Designing a helical minibinder against a Noviherbaspirillum translational machinery protein

The surface covered by the binder was a patch of helices beside a strand, largely nonpolar with some basic side chains along it. It belonged to a translational machinery protein from Noviherbaspirillum, possibly a single domain of it. All structures and binding effects described here were computed, and none was measured.

Target sequence: MPSNQVVVWIDYDQACVSRFDSARVKTETIKTYAPAAGASKTVRSIIAPDTARYFDDIARSISDADGILIVGPGFERLELLVHLRKGYPDVADRILALETVDDPSEEAMVPWAKKHFSDSPLPA

Starting binder sequence: SREIEELARELERLYDDQFELLEFIGINSERIEILREEGDEIYEEAERVEEEEEDEERAEEILEELYERMRRLMGDFLEIWQEARRRQ

In silico complex, binder last:
């Protein structure tokens, strides 16, 4: 039976949710609601409205995962972790690790999935 | 003043969030304790600036710097945890 293992690559703008199902990887993109690109550097970097809606969308997308890896280049990994621990503790209990990954591509996720989801069949 | 209030509230949120992160990583060490004390100092300075700094532009600059210091601190917590896991 295939394992439902998920890697969430997240930054300030979007999250790429990659599901590892037997020999297949399926990736969906969840966009933030915050106006990050158009705001001033100071306002954009500190005040990010609608971040909870963005994190809630991610939480719902991964609510059925057996194991979760959160990756990305920045602080959003930590913000998502805290959000899940406060509002979705059963989902948060399935988080295996947080890792630093700059590249959002599916190919960049595979080695990390292999490292953390040893029971799952993964693509080559 | 609204920007200052929002910055101060966001910094307080980060200060509170660090405790959630510390519970997640579950490591208690001298290095963690030093960083936790730095977090307390950041929060205390933020309160002082919000109460005492009359120049709003200056207060905003200081609070932004303290906010970024707190973010770096939380990144340091994560790094300590990742180092511990790599040794397993």
């Amino acid at each position: 039976m295939p394992s439902n293992q998920v890697v969430v690559w997240i930054d300030y703008d979007q999250a790429c949710v990659s599901r590892f199902d037997s020999a297949r990887v399926k990736t969906e993109t969840i966009k933030t609601y915050a106006p990050a690109a158009g705001a001033s550097k100071t306002v954009r970097s500190i005040i990010a409205p609608d971040t909870a809606r963005y994190f809630d969308d991610i939480a719902r997308s991964i609510s059925d995962a057996d194991g979760i890896l959160i990756v990305g280049p920045g602080f959003e990994r930590l913000e998502l972790l805290v959000h899940l621990r406060k509002g979705y503790p059963d989902v948060a209990d399935r988080i295996l690790a947080l890792e630093t990954v700059d590249d959002p591509s599916e190919e960049a996720m595979v080695p990390w999935a292999k490292k953390h989801f040893s029971d799952s069949p993964l693509p080559a | 003043s609204r920007e200052i209030e929002e910055l101060a509230r966001e910094l307080e949120r980060l200060y509170d969030d660090q405790f959630e992160l510390l519970e997640f990583i579950g490591i208690n060490s001298e290095r963690i304790e030093i960083l936790r004390e730095e977090g307390d100092e950041i929060y205390e300075e933020a309160e002082r600036v919000e109460e005492e700094e009359e120049d709003e532009e200056r207060a905003e600059e200081i609070l932004e710097e303290l906010y970024e210091r707190m973010r770096r601190l939380m990144g340091d917590f994560l790094e300590i945890w990742q180092e511990a896991r790599r040794r397993q």

The 88-residue binder met the target with its first and third helices. From helix 1, Leu14, Leu21 and Phe24 lay against nonpolar target residues, while Asp17, Glu20 and Glu23 formed salt bridges. Helix 3 added further packing and a hydrogen bond. Each mutant was compared with the parent sequence, meaning the best design up to that point.

1. L14A+L78F in the binder was predicted to weaken binding. Ala14 still touched target Phe75, as leucine had. Binder Leu78 had rested on target Leu78 and Leu98, but phenylalanine kept only Leu98, and the binder sat differently. Shrinking one side chain while enlarging another probably disturbed the fit, and the parent sequence was kept.

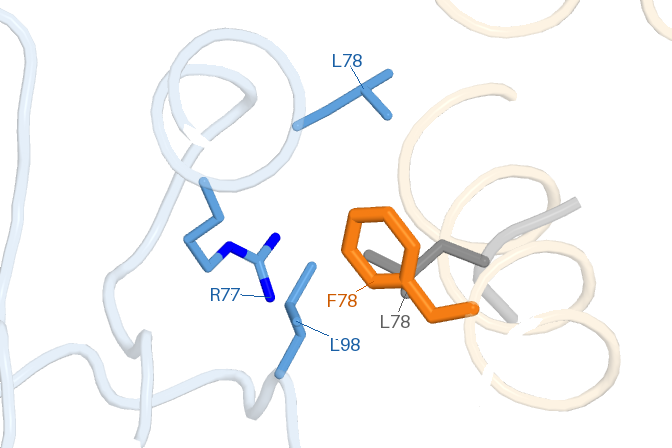
L78F near target Arg77, Leu78 and Leu98, with the old side chain gray, the new one orange and target residues blue. Throughout, dashed lines are the polar contacts of just the one model drawn; the discussion ignores those that don't recur across predictions.

2. Under R13E+E60Q, the modelled interaction with the target was favored. Position 13, in helix 1, made no steady contact as either residue. In helix 3, Glu60 had grazed target Thr42, whereas Gln60 had no lasting partner. The contacts did not explain the gain, and neither substitution could be credited alone. This mutant became the parent sequence.

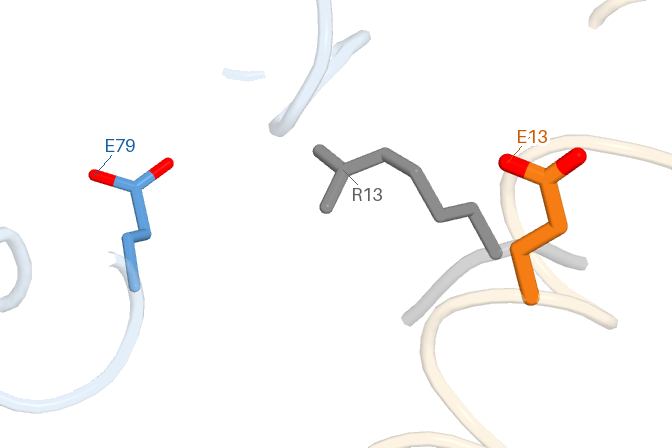
R13E with target Glu79.

3. With L21M+Y67I in place, the binder was predicted to fall far below the parent sequence. Leu21 had packed against target Leu78, and Tyr67 had brushed target Ser45 and Ile46. The mutant could not be placed reliably on the target, so its new contacts were unknown. Both replacements were nonpolar, suggesting that shape mattered as well as hydrophobicity.

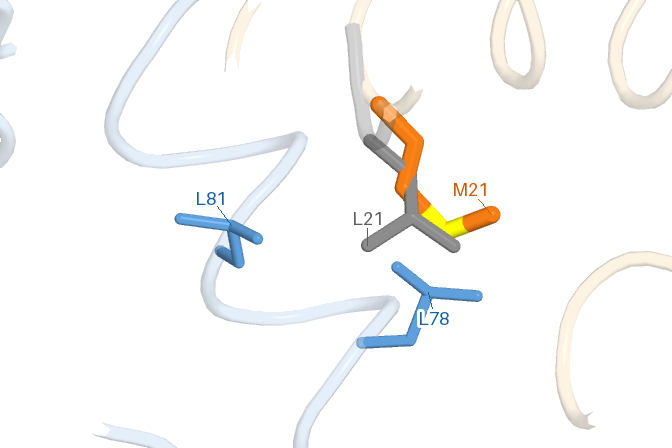
L21M beside target Leu78 and Leu81.

4. Y67R+R85L, both in helix 3, greatly weakened predicted binding, and no dependable complex emerged. Tyr67 had lain lightly against target Ser45 and Ile46, and binder Arg85 against target Leu96, Ala97 and His116. Putting a charge near Ile46 or losing arginine's long polar reach could each have been costly.

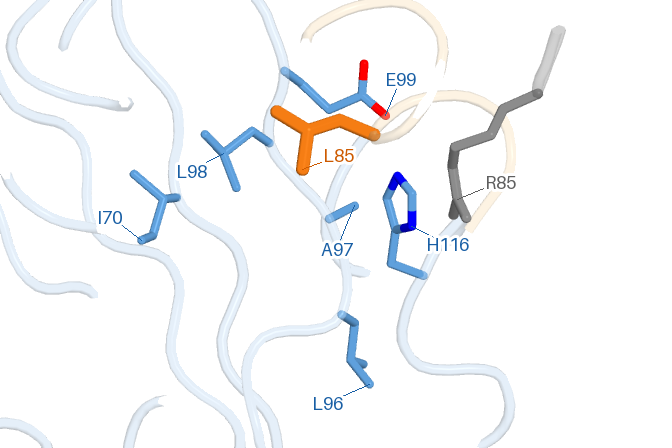
R85L overlaid on the parent's pose, near target Leu96, Ala97 and His116.

5. Under E64S+L78K, the computed interaction was strongly disfavored, leaving the binder's position uncertain. Glu64 had held no steady contact, but binder Leu78 had nestled against target Leu78 and Leu98. Burying a charged amine between leucines is expensive, which made L78K the likelier cause.

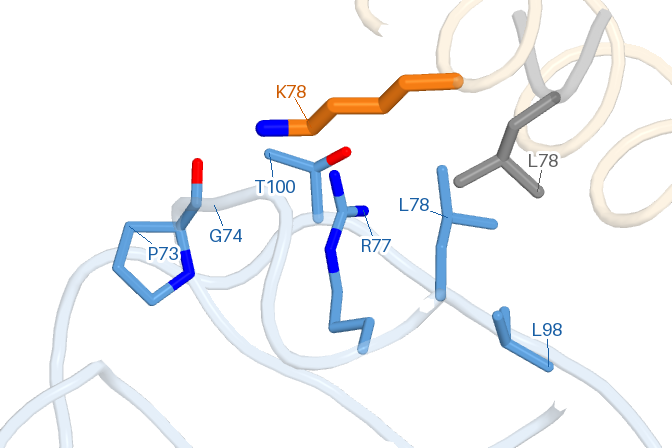
L78K overlaid on the parent's pose, near target Arg77, Leu78 and Leu98.

6. With E10N+R85E, the binder was expected to do far worse than the parent sequence and had no settled binding mode. Glu10 had only skimmed target Ser45, and binder Arg85 the region around target Leu96. Asparagine is a poor helix former and glutamate reversed the charge at 85, but such light contacts identified no clear cause.

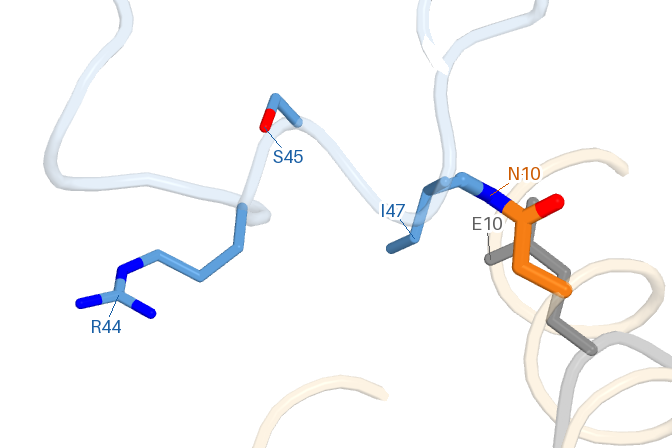
E10N near target Arg44, Ser45 and Ile47.

7. D17E+L21S in helix 1 sharply weakened predicted binding, with no trustworthy placement. Asp17 had touched target Val82 and formed a salt bridge with target Lys86, while Leu21 had covered target Leu78. Small, polar serine was unlikely to replace that packing, and the longer glutamate may have misplaced the charge.

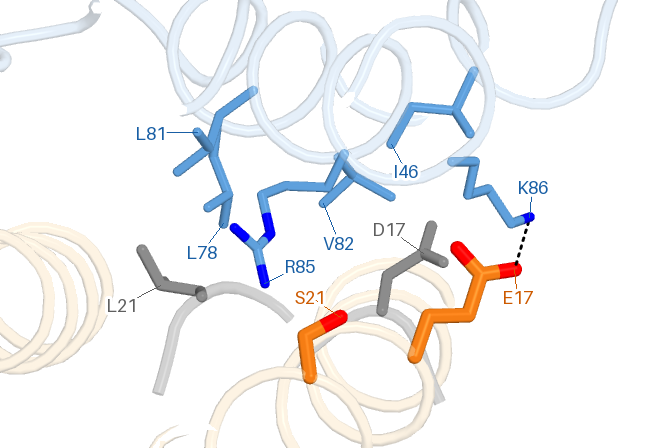
D17E+L21S with target Leu78, Leu81, Val82 and Lys86.

8. Under L14F+R85E, the modelled interaction was heavily disfavored and its geometry unresolved. Leu14 had packed against target Phe75, where a bulkier ring might not have fitted. However, R85E, at the light contact with target Leu96, had also been in mutant 6, so the loss could not be pinned on phenylalanine.

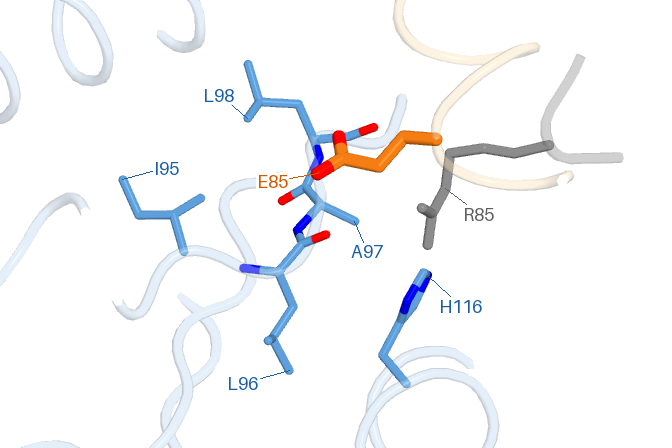
R85E overlaid on the parent's pose, near target Leu96, Ala97 and His116.

9. With L7K+E64D, the binder was predicted to trail the parent sequence badly and found no convincing position. Neither Leu7 nor Glu64 held a steady contact in that parent, so contacts offered little explanation. Leu7 had touched target Ile46 in the starting design, however, and lysine may have been unwelcome there.

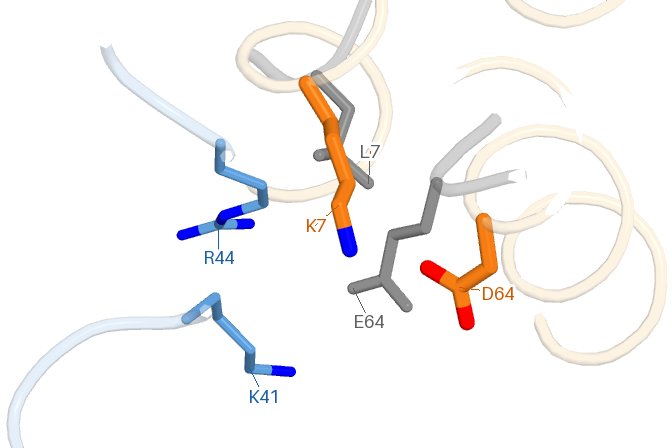
L7K+E64D overlaid on the parent's pose, with target Lys41 and Arg44.

10. A8M+E79D was computed to weaken binding severely, yielding no reliable complex. Neither Ala8 in helix 1 nor Glu79 in helix 3 had steadily touched the target, so the interface did not explain this. An effect on the binder's own fold was possible, since methionine adds bulk and aspartate suits helices less than glutamate.

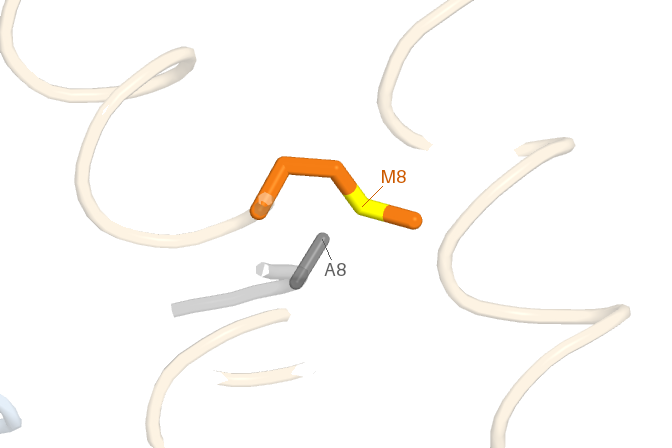
A8M, with no target residue close enough to be drawn.

11. Under D17E+E68S, the predicted interaction was strongly disfavored, and the binder could not be positioned with confidence. Glu68 had no regular partner, whereas Asp17 had engaged target Val82 and Lys86. Together with mutant 7, this suggested that keeping the charge at 17 was not enough and that length mattered, although D17E was never tested alone.

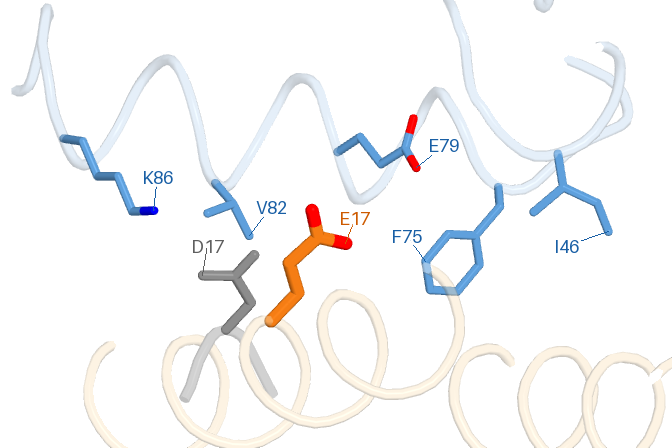
D17E near target Phe75, Val82 and Lys86.

12. With E68L+Q82W, the binder was expected to perform far below the parent sequence, and its placement was unclear. Glu68 had made no steady contact, but Gln82 had hydrogen-bonded to the backbone of target Leu98. A large, rigid indole probably could not reproduce the amide's geometry at the edge of that strand.

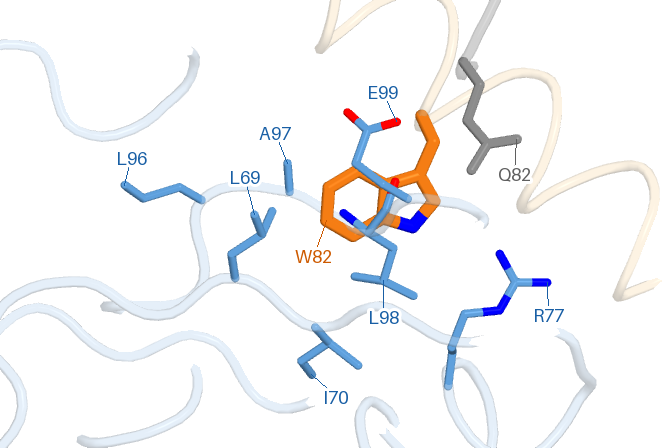
Q82W overlaid on the parent's pose, near target Ala97, Leu98 and Glu99.

13. L78A+Q82E in helix 3 greatly weakened computed binding, leaving no credible arrangement. Both original residues had engaged target Leu98, binder Leu78 by packing and Gln82 through its hydrogen bond. Alanine probably left a gap, and charged glutamate, though shaped like glutamine, has no side-chain hydrogen to donate.

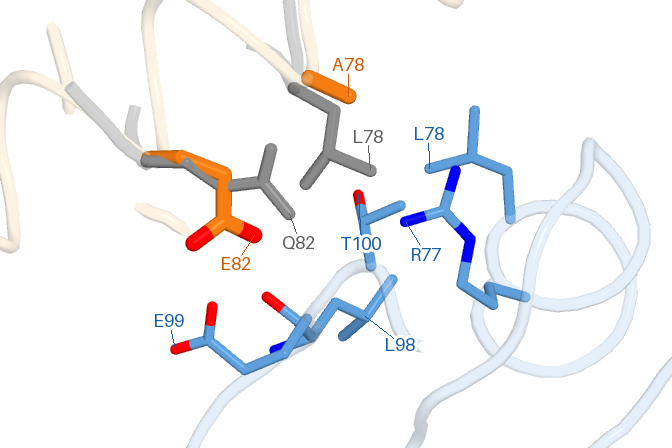
L78A+Q82E overlaid on the parent's pose, with target Leu78, Leu98 and Glu99.

14. Under E3W+L7K, the modelled interaction was sharply disfavored, again without a defined binding mode. Neither position, early in helix 1, had a steady contact to lose. The shared substitution with mutant 9 cast suspicion on L7K, perhaps because it brought positive charge toward target Lys41 and Arg44.

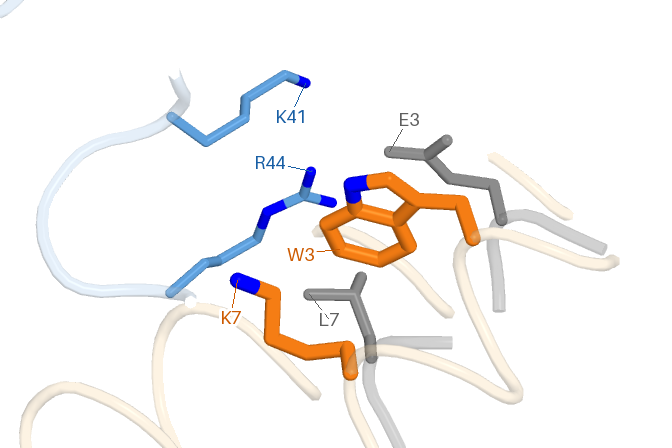
E3W+L7K overlaid on the parent's pose, with target Lys41 and Arg44.

15. With L21F+E64D, the binder was predicted to lag far behind the parent sequence and lacked a dependable fit. Leu21 had sat against target Leu78, while Glu64 had no steady partner. Methionine, serine and phenylalanine at 21 had all accompanied large losses, hinting at a site shaped for leucine, though each came with a second substitution.

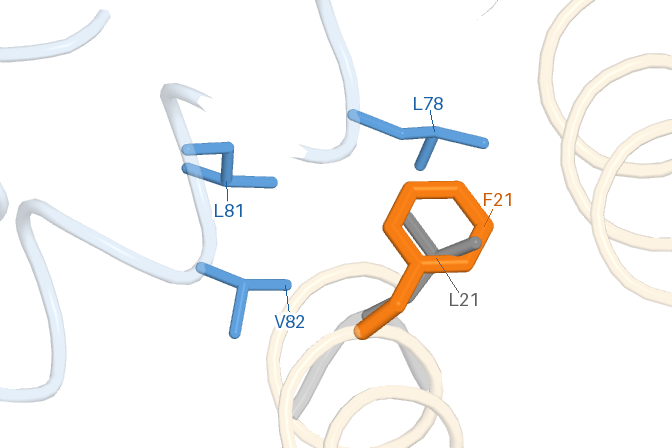
L21F near target Leu78, Leu81 and Val82.

16. Q60E+R85A markedly weakened predicted binding, and the complex was poorly defined. Gln60, which had no steady contact, reverted to the starting glutamate, while alanine removed binder Arg85's reach toward target Leu96, Ala97 and His116. Similar losses with leucine and glutamate suggested that this arginine mattered more than its faint contacts implied.

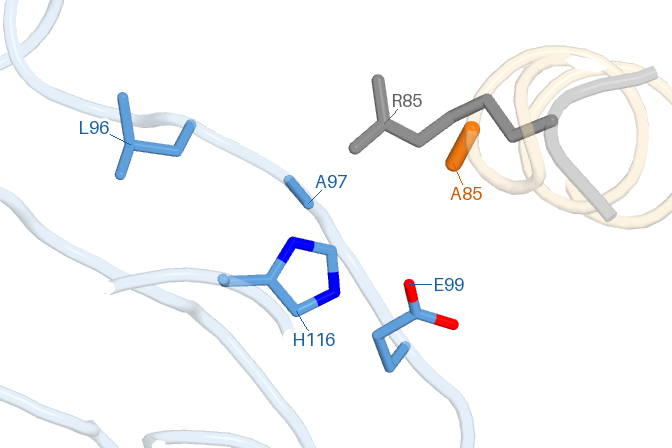
R85A overlaid on the parent's pose, near target Leu96, Ala97 and His116.

17. Under E20Y+Q82M, the computed interaction was disfavored. Glu20 had touched target Val82 and held target Arg85 by a salt bridge and a backbone hydrogen bond; Tyr20 merely packed against Val82, Arg85 and Lys86. Met82 leaned on target Glu99 and lost the hydrogen bond to Leu98. The new packing apparently did not repay the lost polar bonds.

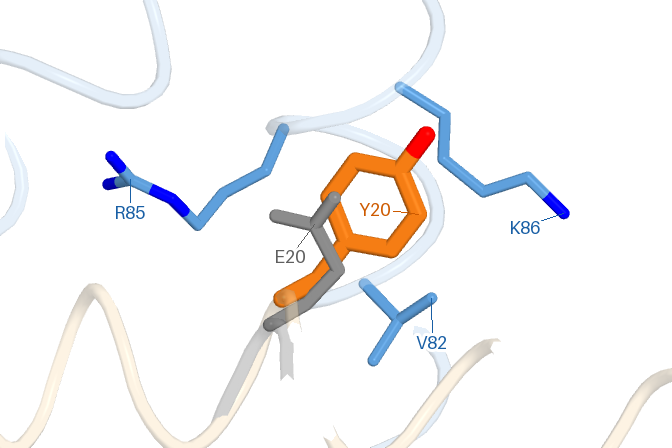
E20Y near target Val82, Arg85 and Lys86.

18. With F24W+E64V, the binder was predicted to outperform the parent sequence. Trp24 kept phenylalanine's contacts with target Leu81, Ile95 and Leu98 and also reached target Arg85 and Ala97. Val64 packed against target Ile46, where glutamate had made no steady contact. Nearby, binder Glu6 and Glu10 settled onto target Ile47, and Leu7 onto Ile46. Fuller nonpolar coverage at both ends of the site plausibly explained the gain, though the substitutions were not separated. This mutant became the parent sequence.

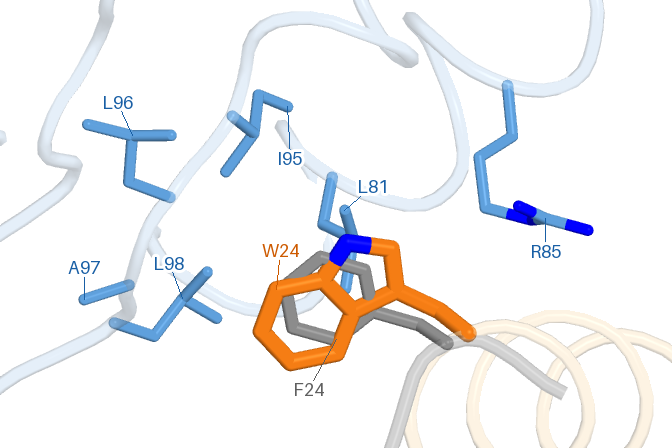
F24W among target Leu81, Arg85, Ile95, Ala97 and Leu98.

19. L14D+E20M in helix 1 was predicted to weaken binding greatly, and no reliable placement remained. Leu14 had covered target Phe75, a poor neighbor for a carboxylate. Glu20 had touched target Val82 and Lys86 and bonded to target Arg85, and methionine could not form that salt bridge. Either mismatch might have sufficed, and the parent sequence was kept.

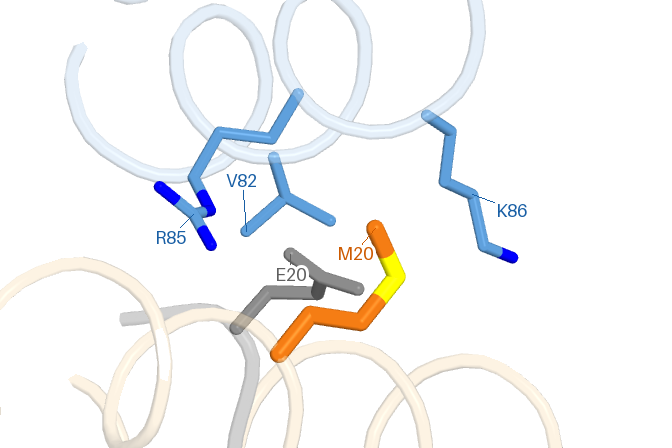
E20M near target Val82, Arg85 and Lys86.

The best design overall was mutant 18, carrying R13E+F24W+E60Q+E64V. Its predicted binding was far better than the starting design's, and its interface was modelled with confidence.

Final binder sequence: SREIEELARELEELYDDQFELLEWIGINSERIEILREEGDEIYEEAERVEEEEEDEERAQEILVELYERMRRLMGDFLEIWQEARRRQ

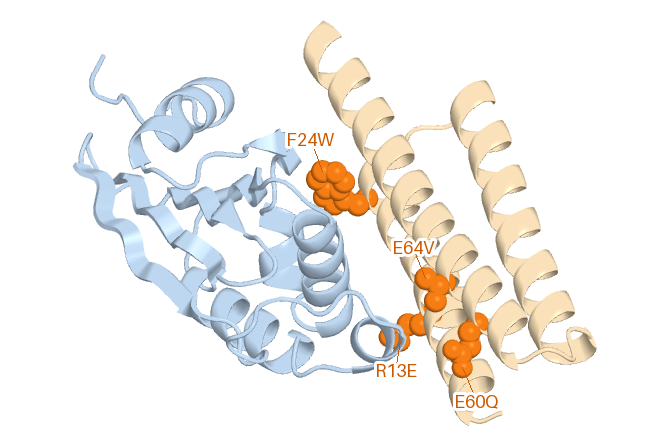
The whole final complex, with the target pale blue, the binder pale orange and side chains that differ from the start as orange spheres.

Because substitutions came in pairs, preferences at single positions remained inferences. The predictions favored binder leucines at 14, 21 and 78, against target Phe75, Leu78 and Leu98, with Arg71 and Met74 also covering Phe75. They favored a large aromatic, Trp24, over target Leu81, Ile95 and Leu98, with Trp81 on Ala97, and the nonpolar surfaces of Leu7, Val64 and Tyr67 around target Ile46.

Among polar contacts, the predictions favored binder Asp17 facing target Lys86, and Glu20 and Glu23 facing target Arg85. Binder Gln82 and Arg85 supplied hydrogen bonds to the target backbone at Leu98 and Leu96, respectively. Glu13 and Gln60 were favored together without a clear contact explanation. The predictions argued against putting charge at the nonpolar positions, resizing the central leucines, lengthening Asp17, or trading salt bridges and backbone hydrogen bonds for nonpolar bulk.